A phenylalanine on a loop marked one end of the binding site on this bacterial STAS/SEC14 domain-containing protein. Beyond it lay a hydrophobic surface rich in leucine and tryptophan, bordered by charged residues.

Target sequence: MSAEIISHIGGLVTAKISGKLTYSELTSLQKSVINIIGREGGIRVLVITEDFLGWDKAGDWDDISFQDTSDPYINKMALVGEKKWEELALLFTGKGFREFPIEYFTPAELSKAQAWLTEN

The starting design was a 64-residue minibinder with two helices: NTLEEIKDLMELLPAFYERVLKLIKRKANKDSSEDEVKRLIKKAEDIFEEMMRKLEEEERRQNQ

A model of the two together, with the target as the first chain:
Amino acid sequence: MSAEIISHIGGLVTAKISGKLTYSELTSLQKSVINIIGREGGIRVLVITEDFLGWDKAGDWDDISFQDTSDPYINKMALVGEKKWEELALLFTGKGFREFPIEYFTPAELSKAQAWLTEN
Amino acid sequence: NTLEEIKDLMELLPAFYERVLKLIKRKANKDSSEDEVKRLIKKAEDIFEEMMRKLEEEERRQNQ
């Protein structure tokens, strides 16, 4: 079980999530992203899931404090994961309800996700 | 998916839905028209209801 930033190159932030995501792991990851926004001013986010087992049910999963402060500085978000998680991940991240595009890709489509993130 | 996994998701889904409702409320407070807010709420409700229906159906299959 892990959630961490594995790459930060310019305005591109890459996170990797493995196993069952806990609420404390999410908030720790979000704090790191806030610090990066402070240095870069605007970011594009790639979230890669590997052996993902869903969300641990304990925690304040309805909280949007991160979104309230960070959304103006996020330009695009790509999610990479197995098809079975697509609908829940898109609901959780709020595709269609945030100010930037969010798209879901399978692991075989990783290169497509990276290309999409660089498009203006 | 196991029956336990399905039940955990059924507990999480309402929180994800509440998260979306908060995002819509934030948008309404900024610039959105009343009609746009109504459309977004309806969209969120439809997504939540469909996802819950699928989980309930899968739960029944696992119990059979």
């Amino acid at each position: 079980m892990s959630a961490e930033i594995i790459s930060h190159i310019g305005g591109l932030v890459t996170a990797k999530i493995s196993g069952k995501l806990t609420y404390s792991e999410l908030t720790s990851l979000q704090k790191s992203v806030i610090n990066i926004i402070g240095r870069e001013g605007g970011i594009r986010v790639l979230v890669i899931t590997e052996d993902f087992l869903g969300w641990d049910k304990a925690g304040d999963w309805d909280d949007i404090s991160f979104q309230d402060t960070s959304d103006p500085y996020i330009n695009k978000m790509a999610l990479v994961g197995e098809k079975k998680w697509e609908e829940l991940a898109l609901l959780f991240t709020g595709k269609g309800f945030r100010e930037f595009p969010i798209e879901y890709f399978t692991p075989a489509e990783l290169s497509k996700a990276q290309a999409w993130l660089t498009e203006n | 998916n196991t029956l336990e996994e399905i039940k955990d998701l059924m507990e999480l889904l309402p929180a994800f839905y509440e998260r979306v409702l908060k995002l819509i409320k934030r948008k309404a407070n900024k610039d959105s028209s009343e009609d746009e807010v109504k459309r977004l709420i309806k969209k969120a409700e439809d997504i939540f209801e469909e996802m819950m229906r699928k989980l309930e159906e899968e739960e029944r299959r696992q119990n059979q």

The binder's first helix supplied most of the interface, and both helices met that loop phenylalanine, the target's F97. Each variant was compared with the reference, the best design up to that point. All structures and outcomes here were predicted by computation, and none was checked by experiment.

## Variant 1: E56K

The E56K variant was predicted to associate with the target about as readily as the starting design, which remained the reference. This position on the binder's second helix made no lasting contact as either glutamate or lysine, which probably explains why reversing its charge mattered so little.

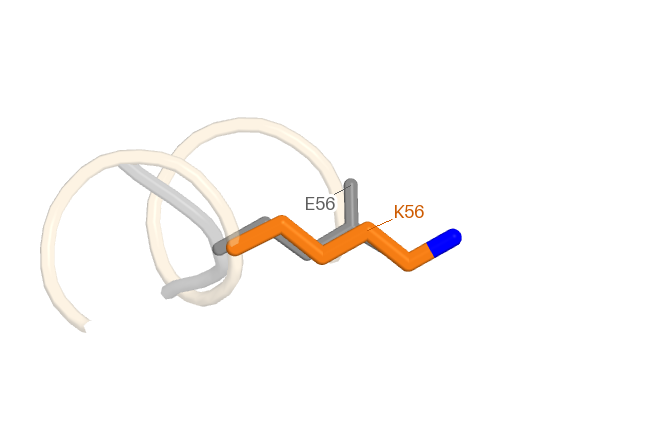
The E56K swap, with the old side chain in gray and the new one in orange; target residues, blue in other close-ups, are too distant to appear. Here and below, any dashes link polar atoms that lie close in one sampled model; some don't hold up in repeat predictions, and the text doesn't count them.

## Variant 2: V20T

In the V20T variant, the modelled bond with the target was about as strong as in the reference, and the swap was not kept. On the first helix, valine had touched the target's L91 and F97, whereas the similarly sized but more polar threonine touched only F97. The binder's F16 lost contact with the target's L88 and L91, but its I47 and F48 settled against L91, perhaps compensating.

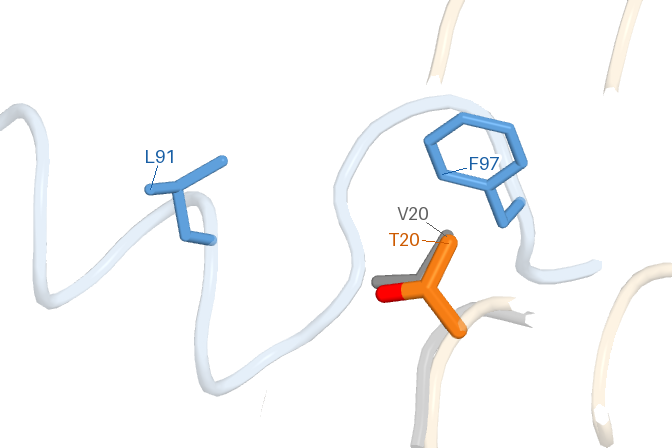
The V20T swap beside the target's L91 and F97.

## Variant 3: E11M/F16G

Introducing E11M/F16G sharply lowered the binder's predicted affinity. F16, midway along the first helix, had nestled among the target's W55, W61, L88, L91 and F92, while glycine only grazed L91 and F92. Methionine at position 11 still touched the target's K57 but could not form glutamate's salt bridge. Emptying the hydrophobic pocket with a residue that also destabilizes helices was the likelier cause, although the pair did not separate the effects.

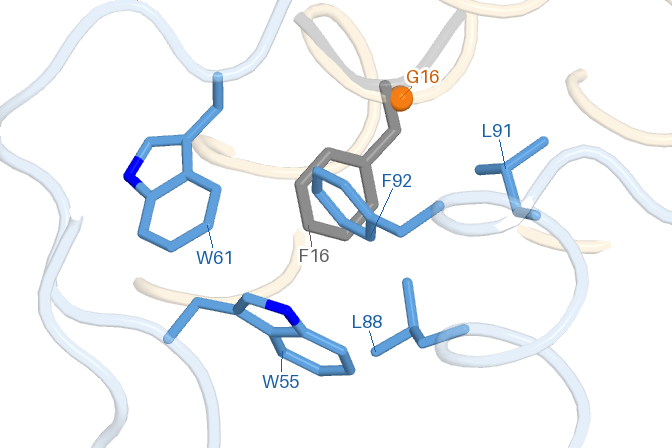
The F16G swap among the target's W55, W61, L88, L91 and F92.

## Variant 4: A44W

Variant A44W gave a loss of predicted affinity. The small alanine on the second helix had sat against the target's F97, whereas tryptophan lay against L91. The binder's K43 also lost contact with F97, and its K54 lost a salt bridge to the target's E87. The bulky ring may have disturbed the seating of this helix.

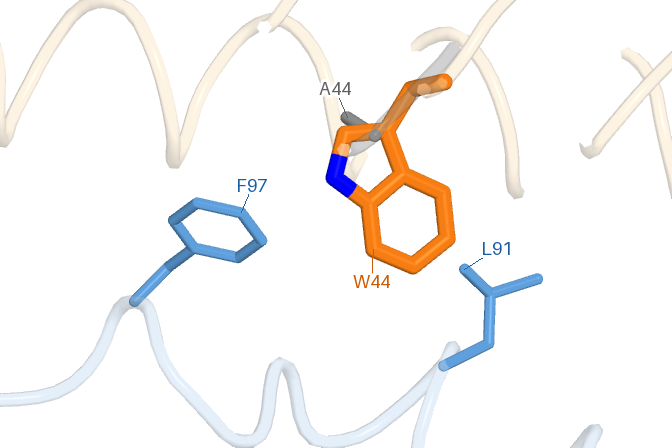
The A44W swap with the target's L91 and F97.

## Variant 5: L23F

Following L23F, the binder was expected to bind more tightly, and this variant became the reference. Leucine, late in the first helix, had contacted the target's I64, Q67, F97 and R98. Phenylalanine preserved those contacts and also reached G94 in the target's loop. The larger, flat side chain probably filled this recess more fully, and the gain came even though the binder's R26 now lay near the target's similarly charged R98.

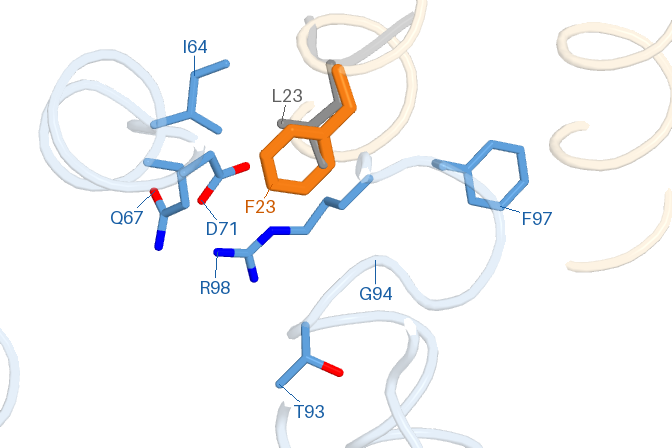
The L23F swap with target residues including I64, Q67, G94, F97 and R98.

## Variant 6: N1T/K22L

The N1T/K22L variant was predicted to associate less readily than the new reference. The binder's K22 had held the target's D62 through a salt bridge and a hydrogen bond to its backbone; leucine kept only the contact with nearby I64. Threonine at the binder's N terminus gave up a faint contact with the target's K84. Losing the charge pair seemed the larger change, but neither swap was tried alone.

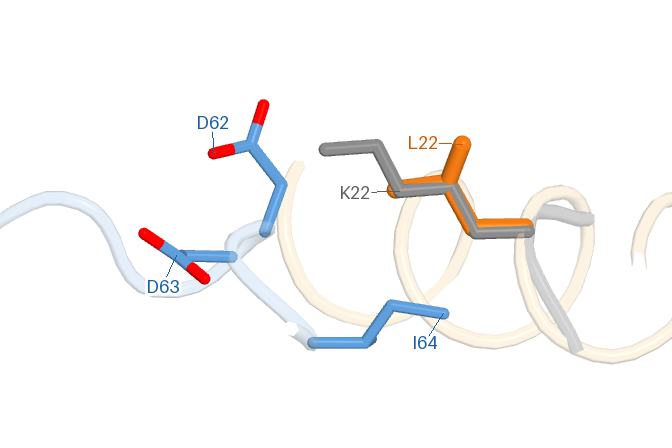
The K22L swap beside the target's D62, D63 and I64.

## Variant 7: R26M

In the R26M variant, computed binding was about as strong as in the reference, which stayed in place. Arginine had formed salt bridges with the target's D68 and D71 and a hydrogen bond to the backbone of Q67, while methionine simply rested against D68. Relief of repulsion from the target's R98 may have offset these losses, or the bridges may have contributed little at the edge of the site.

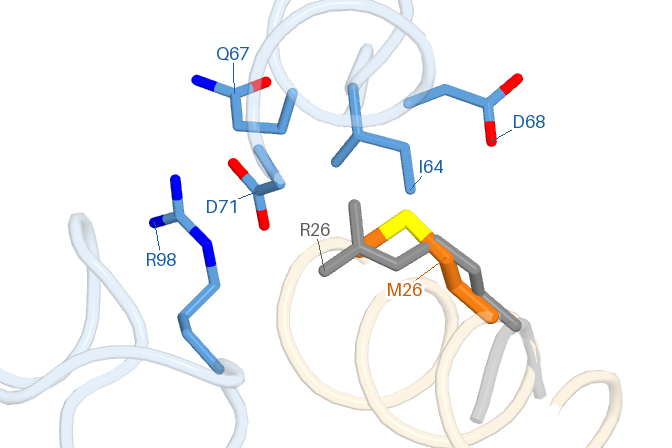
The R26M swap with the target's I64, Q67, D68, D71 and R98.

## Variant 8: E11V/M51K

Introducing E11V/M51K lowered predicted affinity. Valine gave up the salt bridge to the target's K57. On the second helix, M51 had lain against the target's E87, L88 and L91; lysine lost L88 and paired with E87, while the binder's K54 lost its own bridge to that glutamate. The design thus appeared to sacrifice hydrophobic contact merely to give E87 a different partner, though either swap could have contributed.

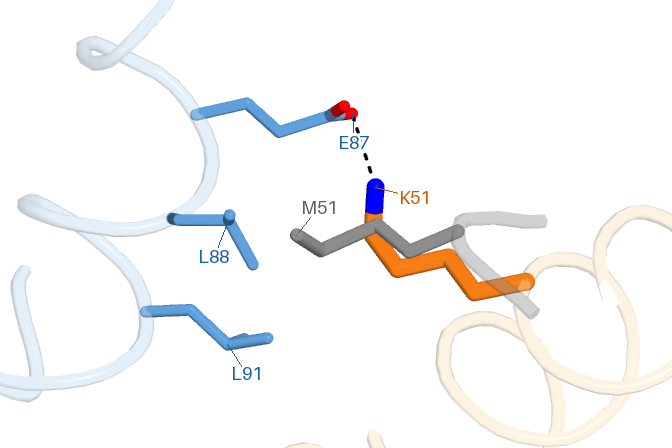
The M51K swap against the target's E87, L88 and L91.

## Variant 9: F16L

Variant F16L brought a predicted loss of affinity. Where phenylalanine had spanned the target's W55, W61, L88, L91 and F92, leucine contacted only F92. The binder's F48 came against L91 without rescuing the design. This single swap suggested that hydrophobicity alone was insufficient and that the pocket needed the reach of the ring.

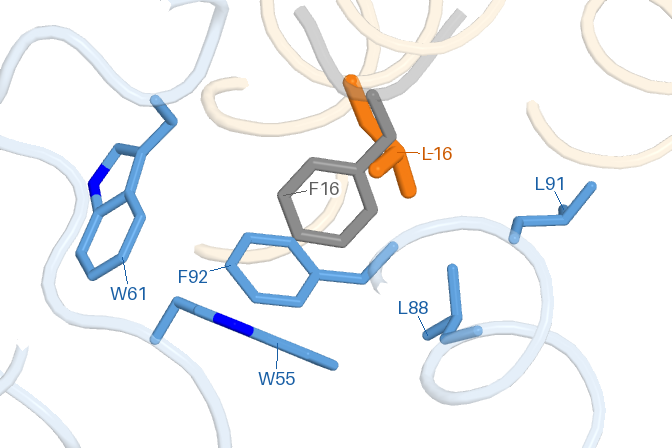
The F16L swap among the target's W55, W61, L88, L91 and F92.

## Variant 10: F16I

Following F16I, the binder was expected to hold the target less tightly than the reference did. Isoleucine reached the target's L88 and F92 but lost W55, W61 and L91. Branching the side chain differently from leucine still left it short of the tryptophans, which again pointed to the value of aromatic size and shape.

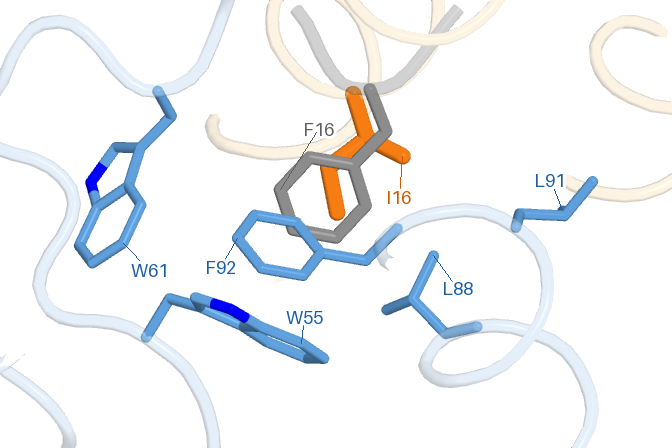
The F16I swap with the target's W55, W61, L88, L91 and F92.

## Variant 11: R19K

The R19K variant was predicted to associate about as readily as the reference and was not carried forward. Arginine had touched the target's W61, D62, I64 and F92 and donated hydrogen bonds to the backbones of D63 and F92. Lysine retained D62, I64 and the bond to F92, and avoided arginine's close approach to the target's positive R98. Either long, basic side chain apparently served here.

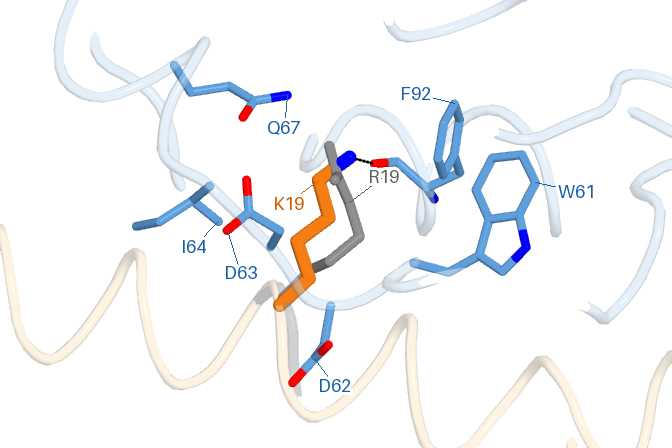
The R19K swap beside the target's W61, D62, D63, I64, Q67 and F92.

## Variant 12: F16Y/K22H

In the F16Y/K22H variant, the modelled bond with the target was far weaker than in the reference. Tyrosine kept most of phenylalanine's contacts and formed a hydrogen bond to the target's W55, but lost W61. Histidine touched the target's I64 without lysine's hold on D62. A hydroxyl in a hydrophobic pocket and a missing salt bridge were both plausible costs, and their shares could not be separated.

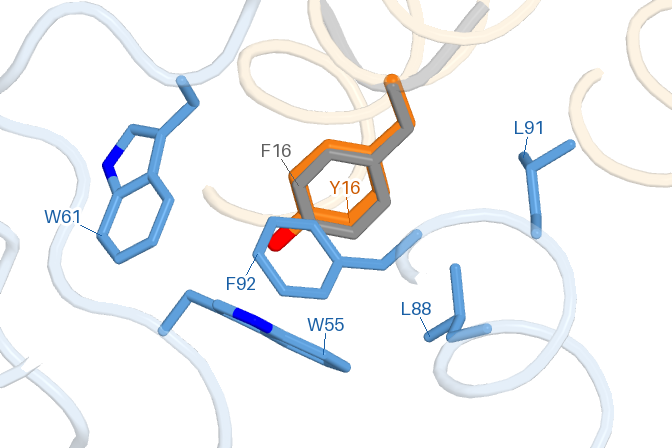
The F16Y swap among the target's W55, W61, L88, L91 and F92.

## Variant 13: D8A/K43F

Introducing D8A/K43F greatly reduced computed affinity. The binder's D8 had formed salt bridges with the target's K20 and K57, and alanine made no lasting contact. Phenylalanine at position 43 met the target's F97 as lysine had, but the binder's neighboring A44 no longer did. Lost charge pairing, crowding around F97, or both could have been responsible.

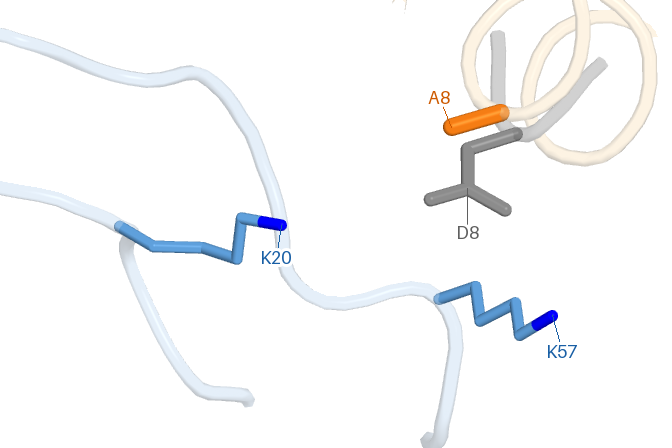
The D8A swap with the target's K20 and K57.

## Variant 14: E11Q

Variant E11Q left predicted affinity roughly level, so the reference was unchanged. Glutamine only brushed the target's K57, with which glutamate had formed a salt bridge. That bridge therefore seemed dispensable, which suggested that the earlier paired swaps at position 11 had suffered mainly from F16G and M51K.

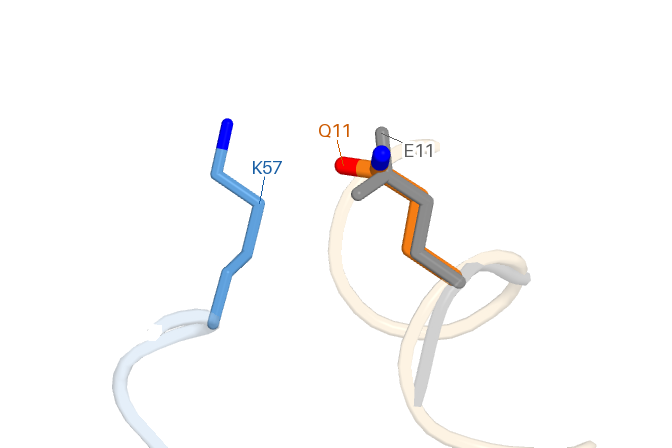
The E11Q swap beside the target's K57.

## Variant 15: K7R

Following K7R, the binder was expected to bind about as tightly as the reference, and the swap was left behind. Neither side chain engaged the target persistently from this point on the first helix, and the positive charge was conserved, so the interface probably had little reason to change.

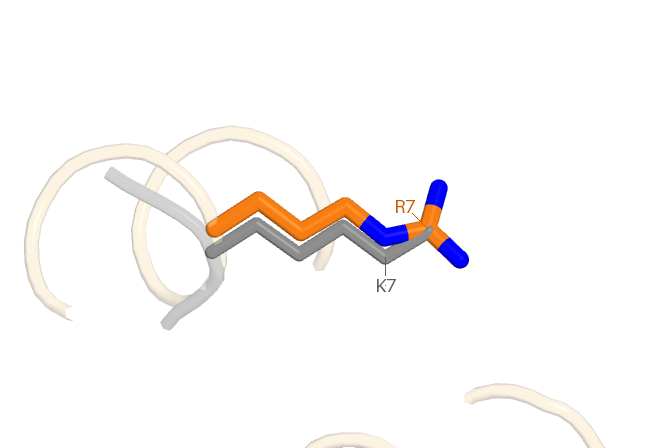
The K7R swap, with no target residue near enough to be shown.

## Variant 16: L13Y/A44F

The L13Y/A44F variant was predicted to associate far less readily than the reference. The binder's L13 had only skimmed the target's L88 and L91, whereas tyrosine pressed against L88. Phenylalanine at position 44, like tryptophan before it, met the target's L91 in place of F97, and the binder's F23 also lost F97. Excess bulk at position 44 fitted both results, although the tyrosine may have added to the loss.

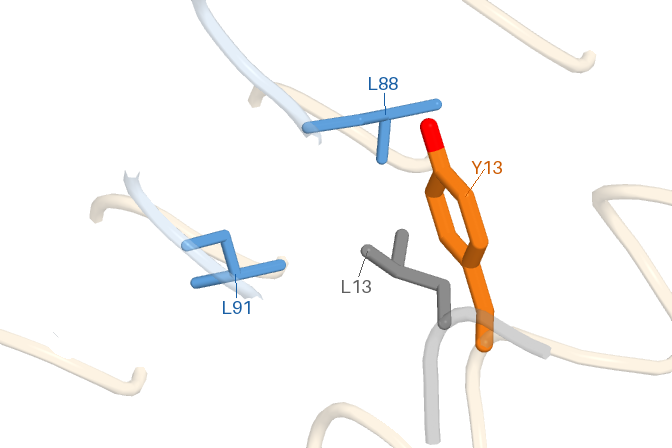
The L13Y swap beside the target's L88 and L91.

## Variant 17: L12H/F16Y

In the L12H/F16Y variant, computed binding was much weaker than in the reference. Histidine kept leucine's contacts with the target's W55, K57 and W61 and added hydrogen bonds to the backbones of W55 and D56. Tyrosine again lost W61, and the binder's D8 lost its bridge to K57. Polar groups must shed water to enter a hydrophobic site, and the new bonds probably failed to repay that cost.

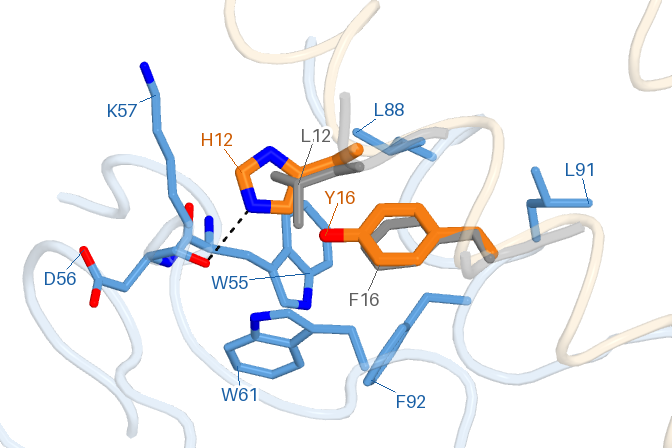
The L12H/F16Y swaps with the target's W55, D56, K57, W61, L88, L91 and F92.

## Variant 18: N1Y

Introducing N1Y lowered the binder's predicted affinity. The terminal asparagine had scarcely reached the target's K84, while tyrosine formed a hydrogen bond to its backbone and lay against K84, W85 and L88. The binder's M51 lost contact with L88, but the contacts did not clearly explain why an apparently richer interface fared worse.

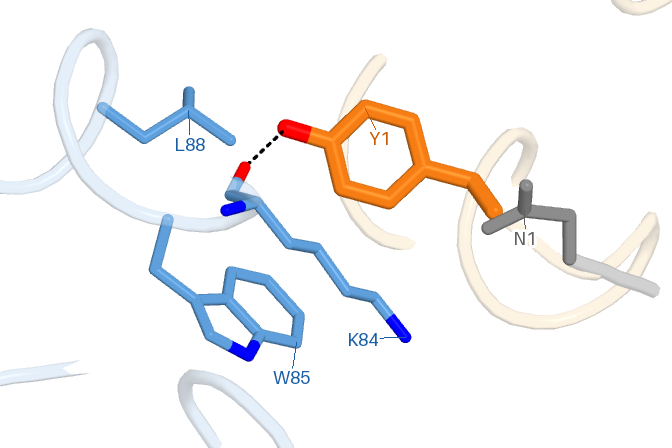
The N1Y swap with the target's K84, W85 and L88.

## Variant 19: L13A/A15K

Variant L13A/A15K gave a gain in predicted affinity and became the reference. Alanine at position 13, like leucine, only grazed the target's L88 and L91, and lysine at position 15 touched W61 as alanine had. Elsewhere, the binder's N1 gained a hydrogen bond to the target's K84 and its L9 met W85, while its K22 kept the bridge to D62 but lay less snugly against it. Reduced bulk may have helped the helix settle, or the added positive charge may have suited the target's acidic loop. Neither swap could be credited alone.

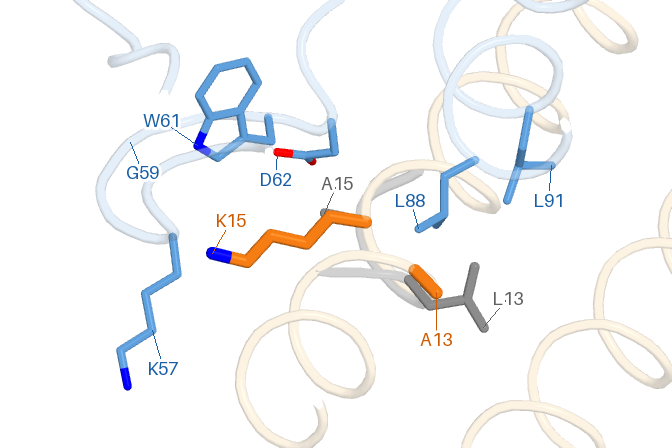
The L13A/A15K swaps with the target's K57, G59, W61, D62, L88 and L91.

The best design overall carried L13A/A15K/L23F. It was predicted to bind more tightly than the starting design, and its interface was modelled with confidence.

Final sequence: NTLEEIKDLMELAPKFYERVLKFIKRKANKDSSEDEVKRLIKKAEDIFEEMMRKLEEEERRQNQ

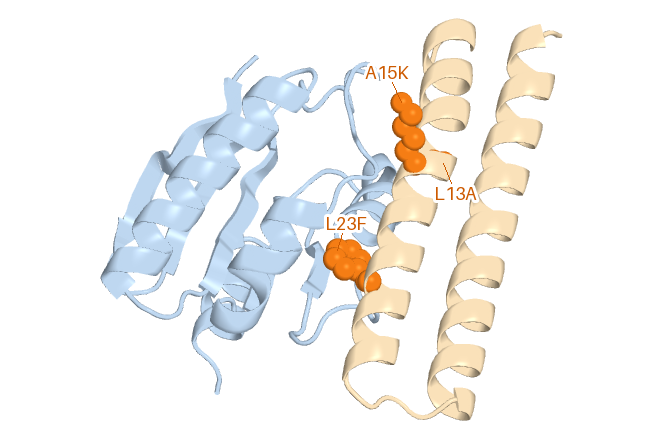
The final complex, with the target in pale blue, the binder in pale orange and the side chains changed by L13A/A15K/L23F as orange spheres.

For this target, the predictions favored a hydrophobic face on the binder's first helix, anchored by phenylalanine at positions 16 and 23. F16 spanned the target's pocket of W55, W61, L88, L91 and F92, and F23 filled the recess beside its G94 and F97. The binder's L9, L12 and M51 extended this nonpolar surface, while a small residue at position 44 appeared to leave room for F97. Alanine at position 13 and lysine at position 15 were favored as a pair.

Around this core, the predictions supported keeping the binder's acidic D8 opposite the target's K57 and its basic K22 opposite D62, although that evidence came from paired swaps. Binder positions 7, 11, 19, 20, 26 and 56 tolerated the single swaps tried. The predictions argued against smaller side chains at position 16, large aromatics at position 44 and tyrosine at position 1, and, less conclusively, against polar or charged groups at positions 12, 16 and 51, even where these offered a new hydrogen bond or salt bridge.